# Substitutions in a minibinder against nitrite reductase

The target is nitrite reductase (NAD(P)H) from Eubacteriales.

Target sequence: MDGVIIMGEAIFRQKNKQIAVNVIAACGVMTPRQFAGLGKIAEDLESSGLKLTSRQTVIVLLEEDKLPAFKEELQILGLNISPFGNSIRAVKACSGNAELCRRAITDALNIGIEIQSKYLGQPVPDDFKIAVAGCPRGCTDPYCADFGIIGCSRNLYNIAIGGRGSSGNPLHGRTIAKKCDQRTVFQVLDFVLDKYRKFAEPEERLCKTISRLGIEAFTPNFQLPEKNDVDEEFVAFLTSGE

Starting binder sequence: HKHYDVDLDDGMSDEEMIEAMLDAFKEEALKHGDFDDEDEELFMLMAQNFVKKEGGPNAQEMEEFFQDFMNSFFEKKQ

Backbone model:
Amino acid sequence: MDGVIIMGEAIFRQKNKQIAVNVIAACGVMTPRQFAGLGKIAEDLESSGLKLTSRQTVIVLLEEDKLPAFKEELQILGLNISPFGNSIRAVKACSGNAELCRRAITDALNIGIEIQSKYLGQPVPDDFKIAVAGCPRGCTDPYCADFGIIGCSRNLYNIAIGGRGSSGNPLHGRTIAKKCDQRTVFQVLDFVLDKYRKFAEPEERLCKTISRLGIEAFTPNFQLPEKNDVDEEFVAFLTSGE
Amino acid sequence: HKHYDVDLDDGMSDEEMIEAMLDAFKEEALKHGDFDDEDEELFMLMAQNFVKKEGGPNAQEMEEFFQDFMNSFFEKKQ
């Protein structure tokens, strides 16, 4: 079977008939059945190994002729193969929510899952990596992502763009929006993607497009969630932390 | 079918050859704008698996692995 080339999927072939398949769940969240099932399938198909990645994905090593059976079993488990190439990648989110991380100021995990559901695999000029952290500790390195989302207060996020996580030449993203509620986060993401798609040269990472055109081209000027000026004292009372 | 420069020889250990290949991969990826931890993880995993499956490949076999990986990786980014 010559040249099973899976365009747009993270399946990497070698001439020795080995492949590496990058398996994803939403922000690395698997049920026990999914996790145990993935291990069982990998064992049954004689995988030489599974590796958890820094993007909260699982690389599985297989003989190439096992790929069709593996894909079928992934579908049954509700797991997916990651997109690769010029696409929006799996979202990296910390465990921040009220139940899993006491340091989270606001939710990272659920918003990360929602972002992945909406944007995963959409075409972009190069690749596009999104990271979410529920507090300023930034456990998912959101300042090293193309689009970083950082909890800054209850239900509000700051957004930084143009990061690069290269170990040899890292670049921290610059903050373009502050105190965004979840709806505004999605609006900013759509804005940034629209500008990136329109103005990037072929195969140009967002950090390079920003360097060439200036951050202002990617900074939306729509407002953060509005304060009600008439009721400003009332809102301050409600938000005083009692 | 592009050729990617790397300097390997049979006097090098498997680890030395893998590191030389990783350095070459990183250098090439940075020309395309980025090289992140996930790219490194993928390369290292595949290289170590290749060494294990081939039982101590020589420099020619390692270079063939490198050329296959580089072409597979960078063709998929287009």

All structures and binding outcomes described here are computed predictions, not measurements.

1. True or false: Met46Phe, in the binder's second helix, costs it some predicted binding.

Result: True, and the starting design remains the running best. Met46 rests against target Phe12, Gln14 and Ala20, whereas the variant cannot be placed reliably on the target. A rigid ring probably fits this spot less well than flexible methionine.

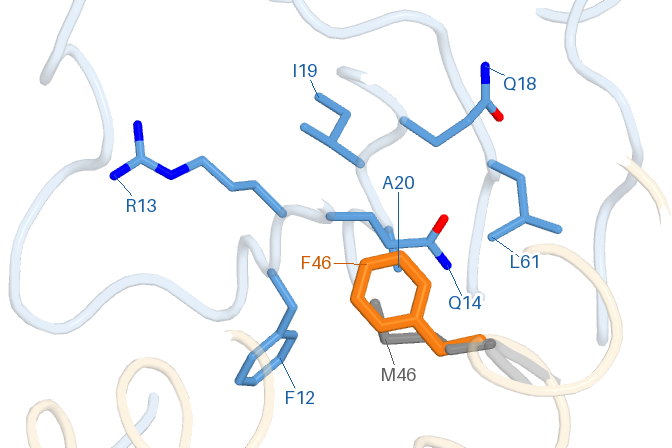
Met46Phe, with the old side chain gray, the new one orange and target residues, including Phe12, Gln14 and Ala20, blue. The close-ups each come from a single predicted structure, whose polar contacts are dashed; the text follows the consensus of the predictions, so the two can differ.

2. Is the combination of Leu42Val and Phe65Leu bad news for binding?

Result: Yes, predicted binding suffers greatly. Binder Leu42, in helix 2, touches target Phe12 and Ile59, while binder Phe65, in helix 3, meets target Gln14. No dependable complex emerges for the variant. Both substitutions shrink hydrophobic side chains and may leave gaps, but this variant cannot separate their effects.

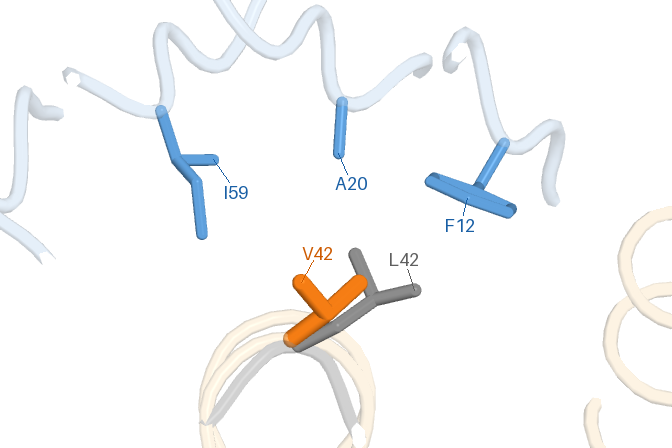
Leu42Val beside target Phe12, Ala20 and Ile59.

3. Does Phe65Leu alone give the target a stronger partner than the running best?

Result: No, a weaker one is predicted, with an uncertain binding position. Leucine may be unable to replace the broad ring against target Gln14. The loss is smaller than in variant 2, suggesting that Leu42Val adds harm there.

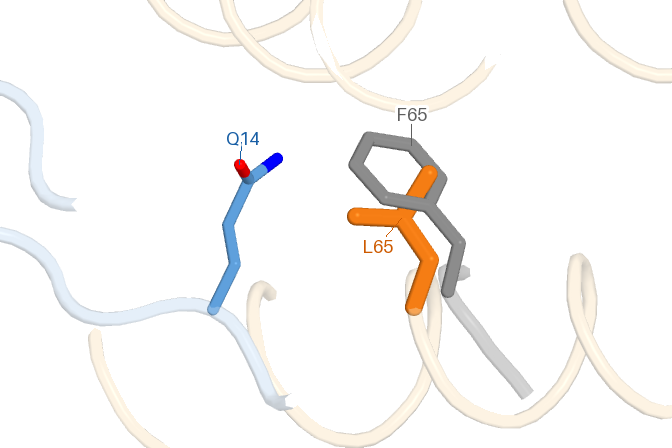
Phe65Leu beside target Gln14.

4. Is Glu41Tyr, in helix 2, tolerated without loss of affinity?

Result: No, predicted affinity falls sharply. Glu41 lies against target Thr53 and hydrogen-bonds to both the backbone and side chain of target Ser54. The variant has no convincing bound arrangement, plausibly because bulky tyrosine cannot reproduce the carboxylate's hydrogen bonds.

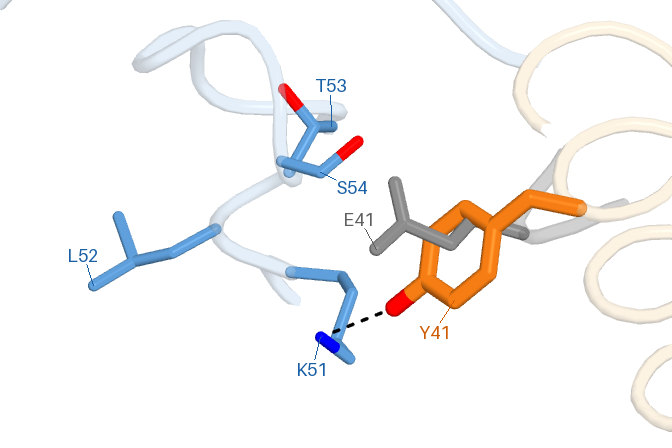
Glu41Tyr with target Lys51, Leu52, Thr53 and Ser54.

5. True or false: Leu30Gly, in helix 1, weakens the binder's hold on the target.

Result: False; predicted binding is about the same, and the running best stays. Leucine only grazes target Ser166, and glycine only grazes target Lys208, so there seems little to lose. Elsewhere, new salt bridges to target Lys129 and Asp126 may offset lost contacts with target Asn22 and Ile59.

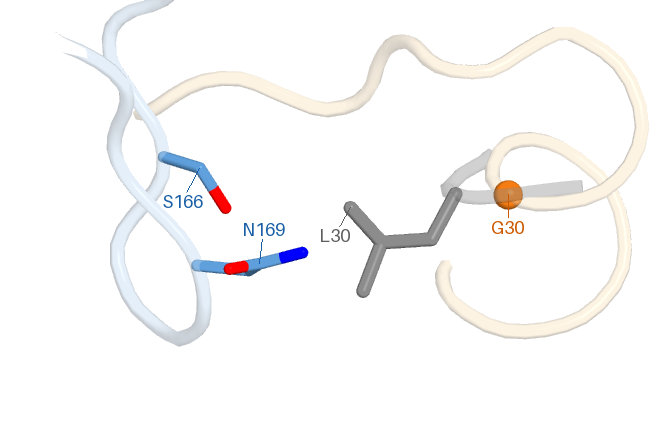
Leu30Gly near target Ser166 and Asn169.

6. Is Lys77Arg, in helix 3, bad news for binding?

Result: No, predicted binding rises, and this becomes the running best. Arginine keeps the contact with target Phe84 and the salt bridge to target Asp127, and adds a bridge to neighboring Asp126. Its broad charged group may suit the paired acids, outweighing a lost backbone hydrogen bond to target Asn86 and new proximity to positive target Arg205. Binder Lys76 also gains a hydrogen bond to the backbone of target Glu9.

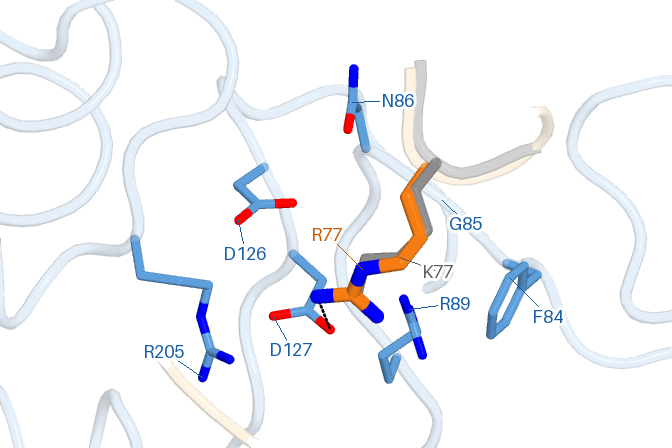
Lys77Arg with target Phe84, Arg89, Asp126, Asp127 and Arg205.

7. Does Leu45Gln, in helix 2, make a stronger partner than the running best?

Result: No, a weaker one by prediction. Leu45 spans target Lys51, Ile59 and Leu61, but glutamine retains only Lys51. A polar amide appears to be a poor match for this largely hydrophobic patch of strands.

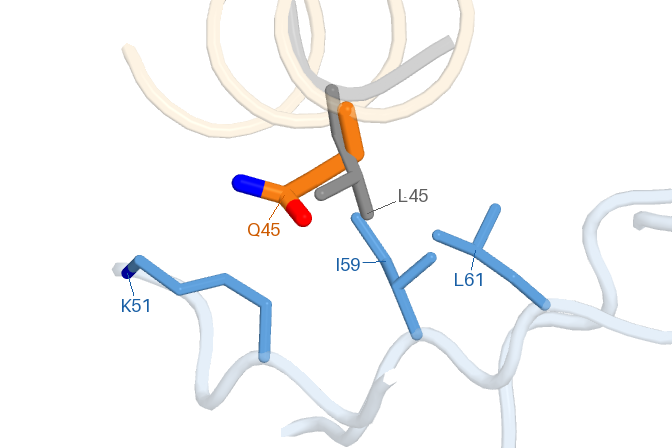
Leu45Gln beside target Lys51, Ile59 and Leu61.

8. Are Phe35Lys and Ala47Leu tolerated together without loss of affinity?

Result: No, computed affinity drops. In the binder's loop, Phe35 brushes target Ser166 and Ser167, and lysine merely skims target Arg164 through Ser167. In helix 2, Ala47 lightly touches target Gln14, while leucine finds no lasting contact. These faint contacts do not explain the loss or show which substitution causes it.

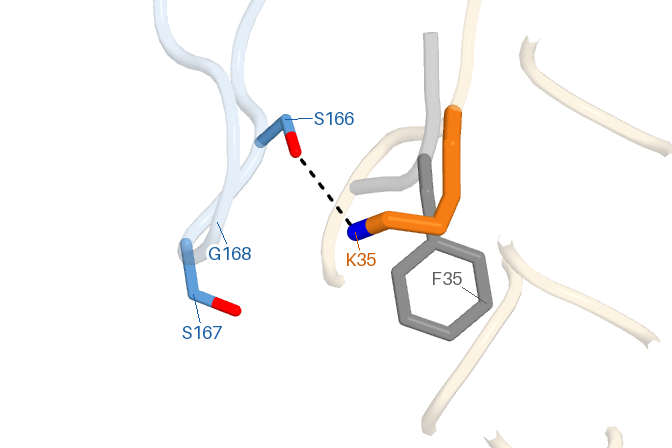
Phe35Lys near target Ser166, Ser167 and Gly168.

9. True or false: Met46Tyr costs the binder some of its binding.

Result: True, and the predicted loss is large. In the running best, Met46 nestles among target Phe12, Gln14 and Ala20, and its backbone hydrogen-bonds to Gln14. With tyrosine, as with phenylalanine, no trustworthy placement is found. The site probably lacks room for a ring, and the added hydroxyl may worsen the fit.

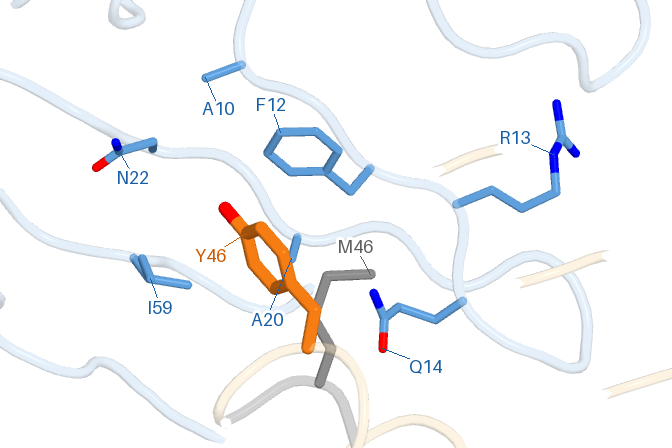
Met46Tyr among target Phe12, Gln14, Ala20 and Asn22.

10. Does Leu45Phe offer the target a stronger partner than the running best?

Result: Yes, a stronger one is predicted, and Leu45Phe joins Lys77Arg in the running best. The ring keeps target Lys51, Ile59 and Leu61 and also reaches target Gly49 and Leu50. Taken with Leu45Gln, this suggests that the patch rewards wider hydrophobic coverage. Binder Asp68 and Phe73 also pick up contacts with target Gln14 and Phe12, respectively.

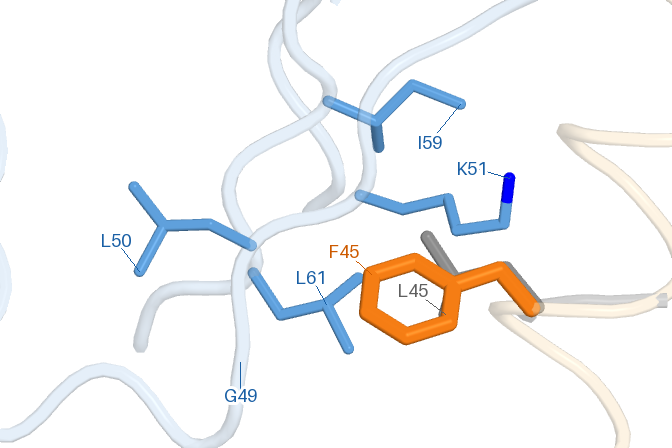
Leu45Phe with target Gly49, Leu50, Lys51, Ile59 and Leu61.

11. Does Asp34Trp, in the loop before helix 2, give the target a stronger partner?

Result: No, modelled binding is weaker. Asp34 leans on target Arg164 and forms a salt bridge with target Arg205. Tryptophan still touches Arg205 and hydrogen-bonds to target Asp126, but gives up the bridge and the Arg164 contact. Negative charge seems more useful here than bulk.

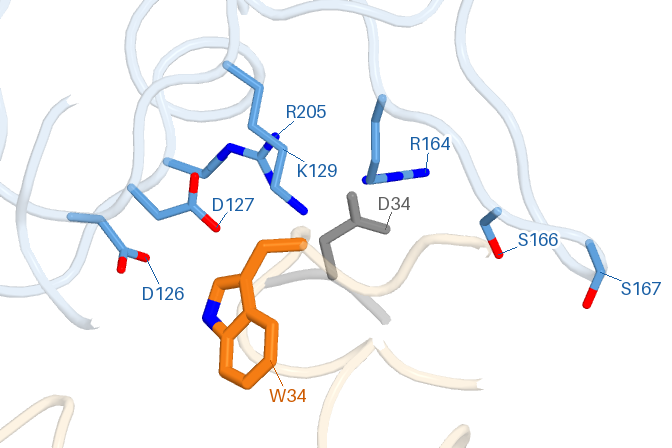
Asp34Trp near target Asp126, Arg164 and Arg205.

12. Is Phe69Thr, in helix 3, tolerated without loss of affinity?

Result: No, expected affinity drops steeply, and the variant's position on the target is unresolved. Phe69 makes only glancing contact with target Gln14, so direct contacts do not explain this. The ring may support the binder's own fold, a job for which small, branched threonine is poorly suited.

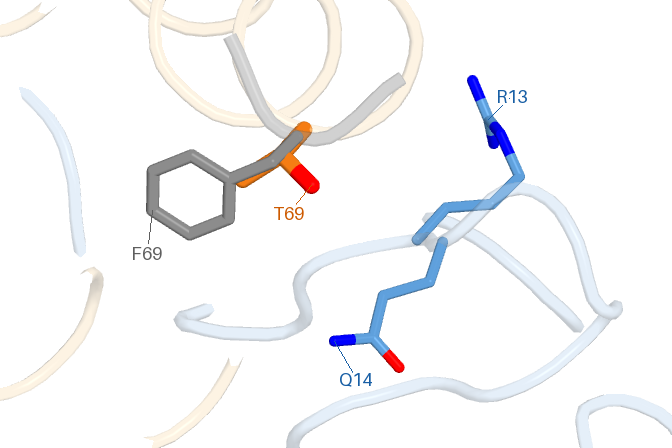
Phe69Thr near target Arg13 and Gln14.

13. True or false: Glu38Asp, in helix 2, sacrifices some binding.

Result: True, predicted binding falls. Glu38 hydrogen-bonds to target Asn22 and Thr57 and lies along target Arg55. Aspartate forms salt bridges with target Arg55 and Lys129 but loses those hydrogen bonds. Since the charge is unchanged, glutamate's extra reach is probably what matters.

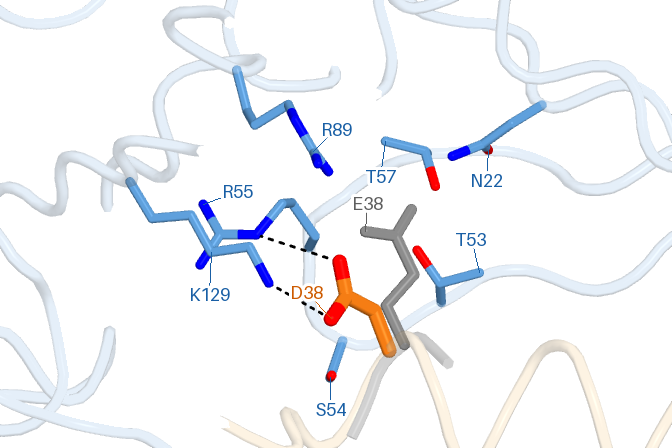
Glu38Asp with target Asn22, Arg55, Thr57 and Lys129.

14. Does Asp36Glu, in the binder's loop, spell trouble for binding?

Result: No, the prediction is roughly neutral, and the running best keeps Asp36. Glutamate preserves the salt bridge to target Lys129 and adds one to target Arg205, while binder Glu38 trades its hydrogen bond with target Asn22 for a bridge to Lys129. Either acid appears adequate, and extra salt bridges need not bring a net gain.

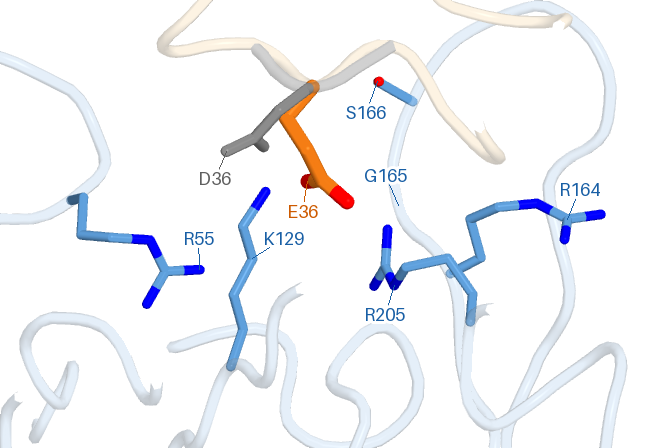
Asp36Glu near target Arg55, Lys129 and Arg205.

15. Do Asn49Leu and Ser72Glu together make a stronger partner than the running best?

Result: No, a weaker one is predicted. In helix 2, leucine touches target Ser48 and Leu61 but lacks asparagine's hydrogen bond to Ser48. In helix 3, glutamate keeps serine's bond to the backbone of target Arg13 and adds packing against that residue and target Phe12. Binder Asp68, Phe73 and Lys76 each lose a contact. Either substitution could be responsible for the decline.

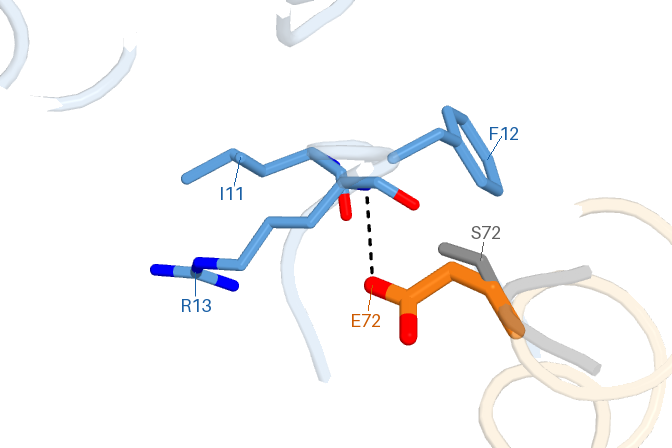
Ser72Glu beside target Ile11, Phe12 and Arg13.

16. Are Leu30Glu and Ser72Gln tolerated together without loss of affinity?

Result: Yes, predicted affinity even improves, and both enter the running best. Where Leu30 hardly reaches target Ser167, glutamate hydrogen-bonds to target Ser166 and the backbone of target Gly168. Gln72 keeps serine's bond to the target Arg13 backbone and adds packing against target Phe12 and Arg13. The binder's backbone also gains hydrogen bonds to target Arg164, Gly165 and Ser54, although binder Asp68 loses contacts. Better anchoring of the target's loops may explain the gain, but neither substitution is tested alone.

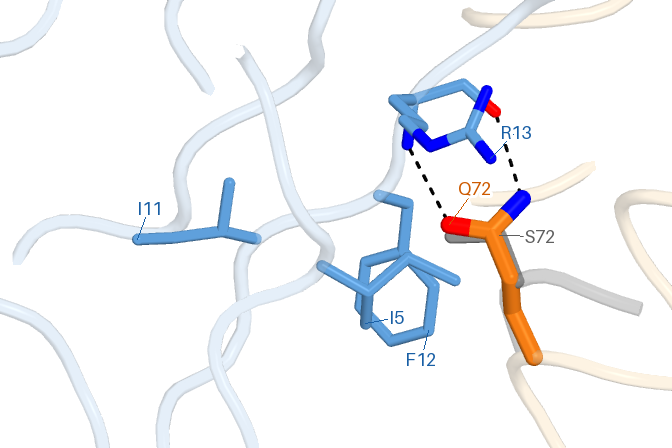
Ser72Gln beside target Ile5, Ile11, Phe12 and Arg13.

The best design overall is variant 16, which carries Leu30Glu, Leu45Phe, Ser72Gln and Lys77Arg. It is predicted to bind far better than the starting design, and its interface is modelled with confidence.

Final binder sequence: HKHYDVDLDDGMSDEEMIEAMLDAFKEEAEKHGDFDDEDEELFMFMAQNFVKKEGGPNAQEMEEFFQDFMNQFFEKRQ

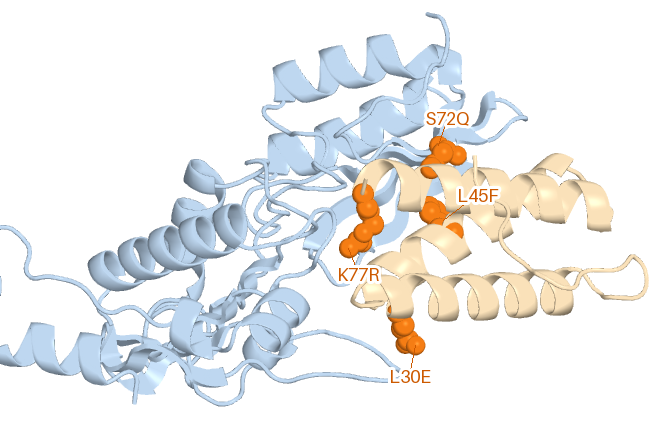
The final complex, with the target pale blue, the binder pale orange and the side chains that differ from the start as orange spheres.

Against this target, the predictions favor a hydrophobic center on binder helix 2: phenylalanine at 45 over target Ile59 and Leu61, flexible methionine at 46 beside target Phe12 and Ala20, and probably leucine at 42. Around it, they favor binder Glu38 and Glu41 for hydrogen bonding, aspartate at 34 and either acid at 36 facing the target's positive residues, and arginine at 77 facing target Asp126 and Asp127. Binder Glu30 and Gln72 are favored as a pair.

In the binder, the predictions argue against aromatic rings at 34, 41 or 46, a polar side chain at 45, a shorter acid at 38, and smaller replacements for Phe65 or Phe69, even though Phe69 scarcely meets the target.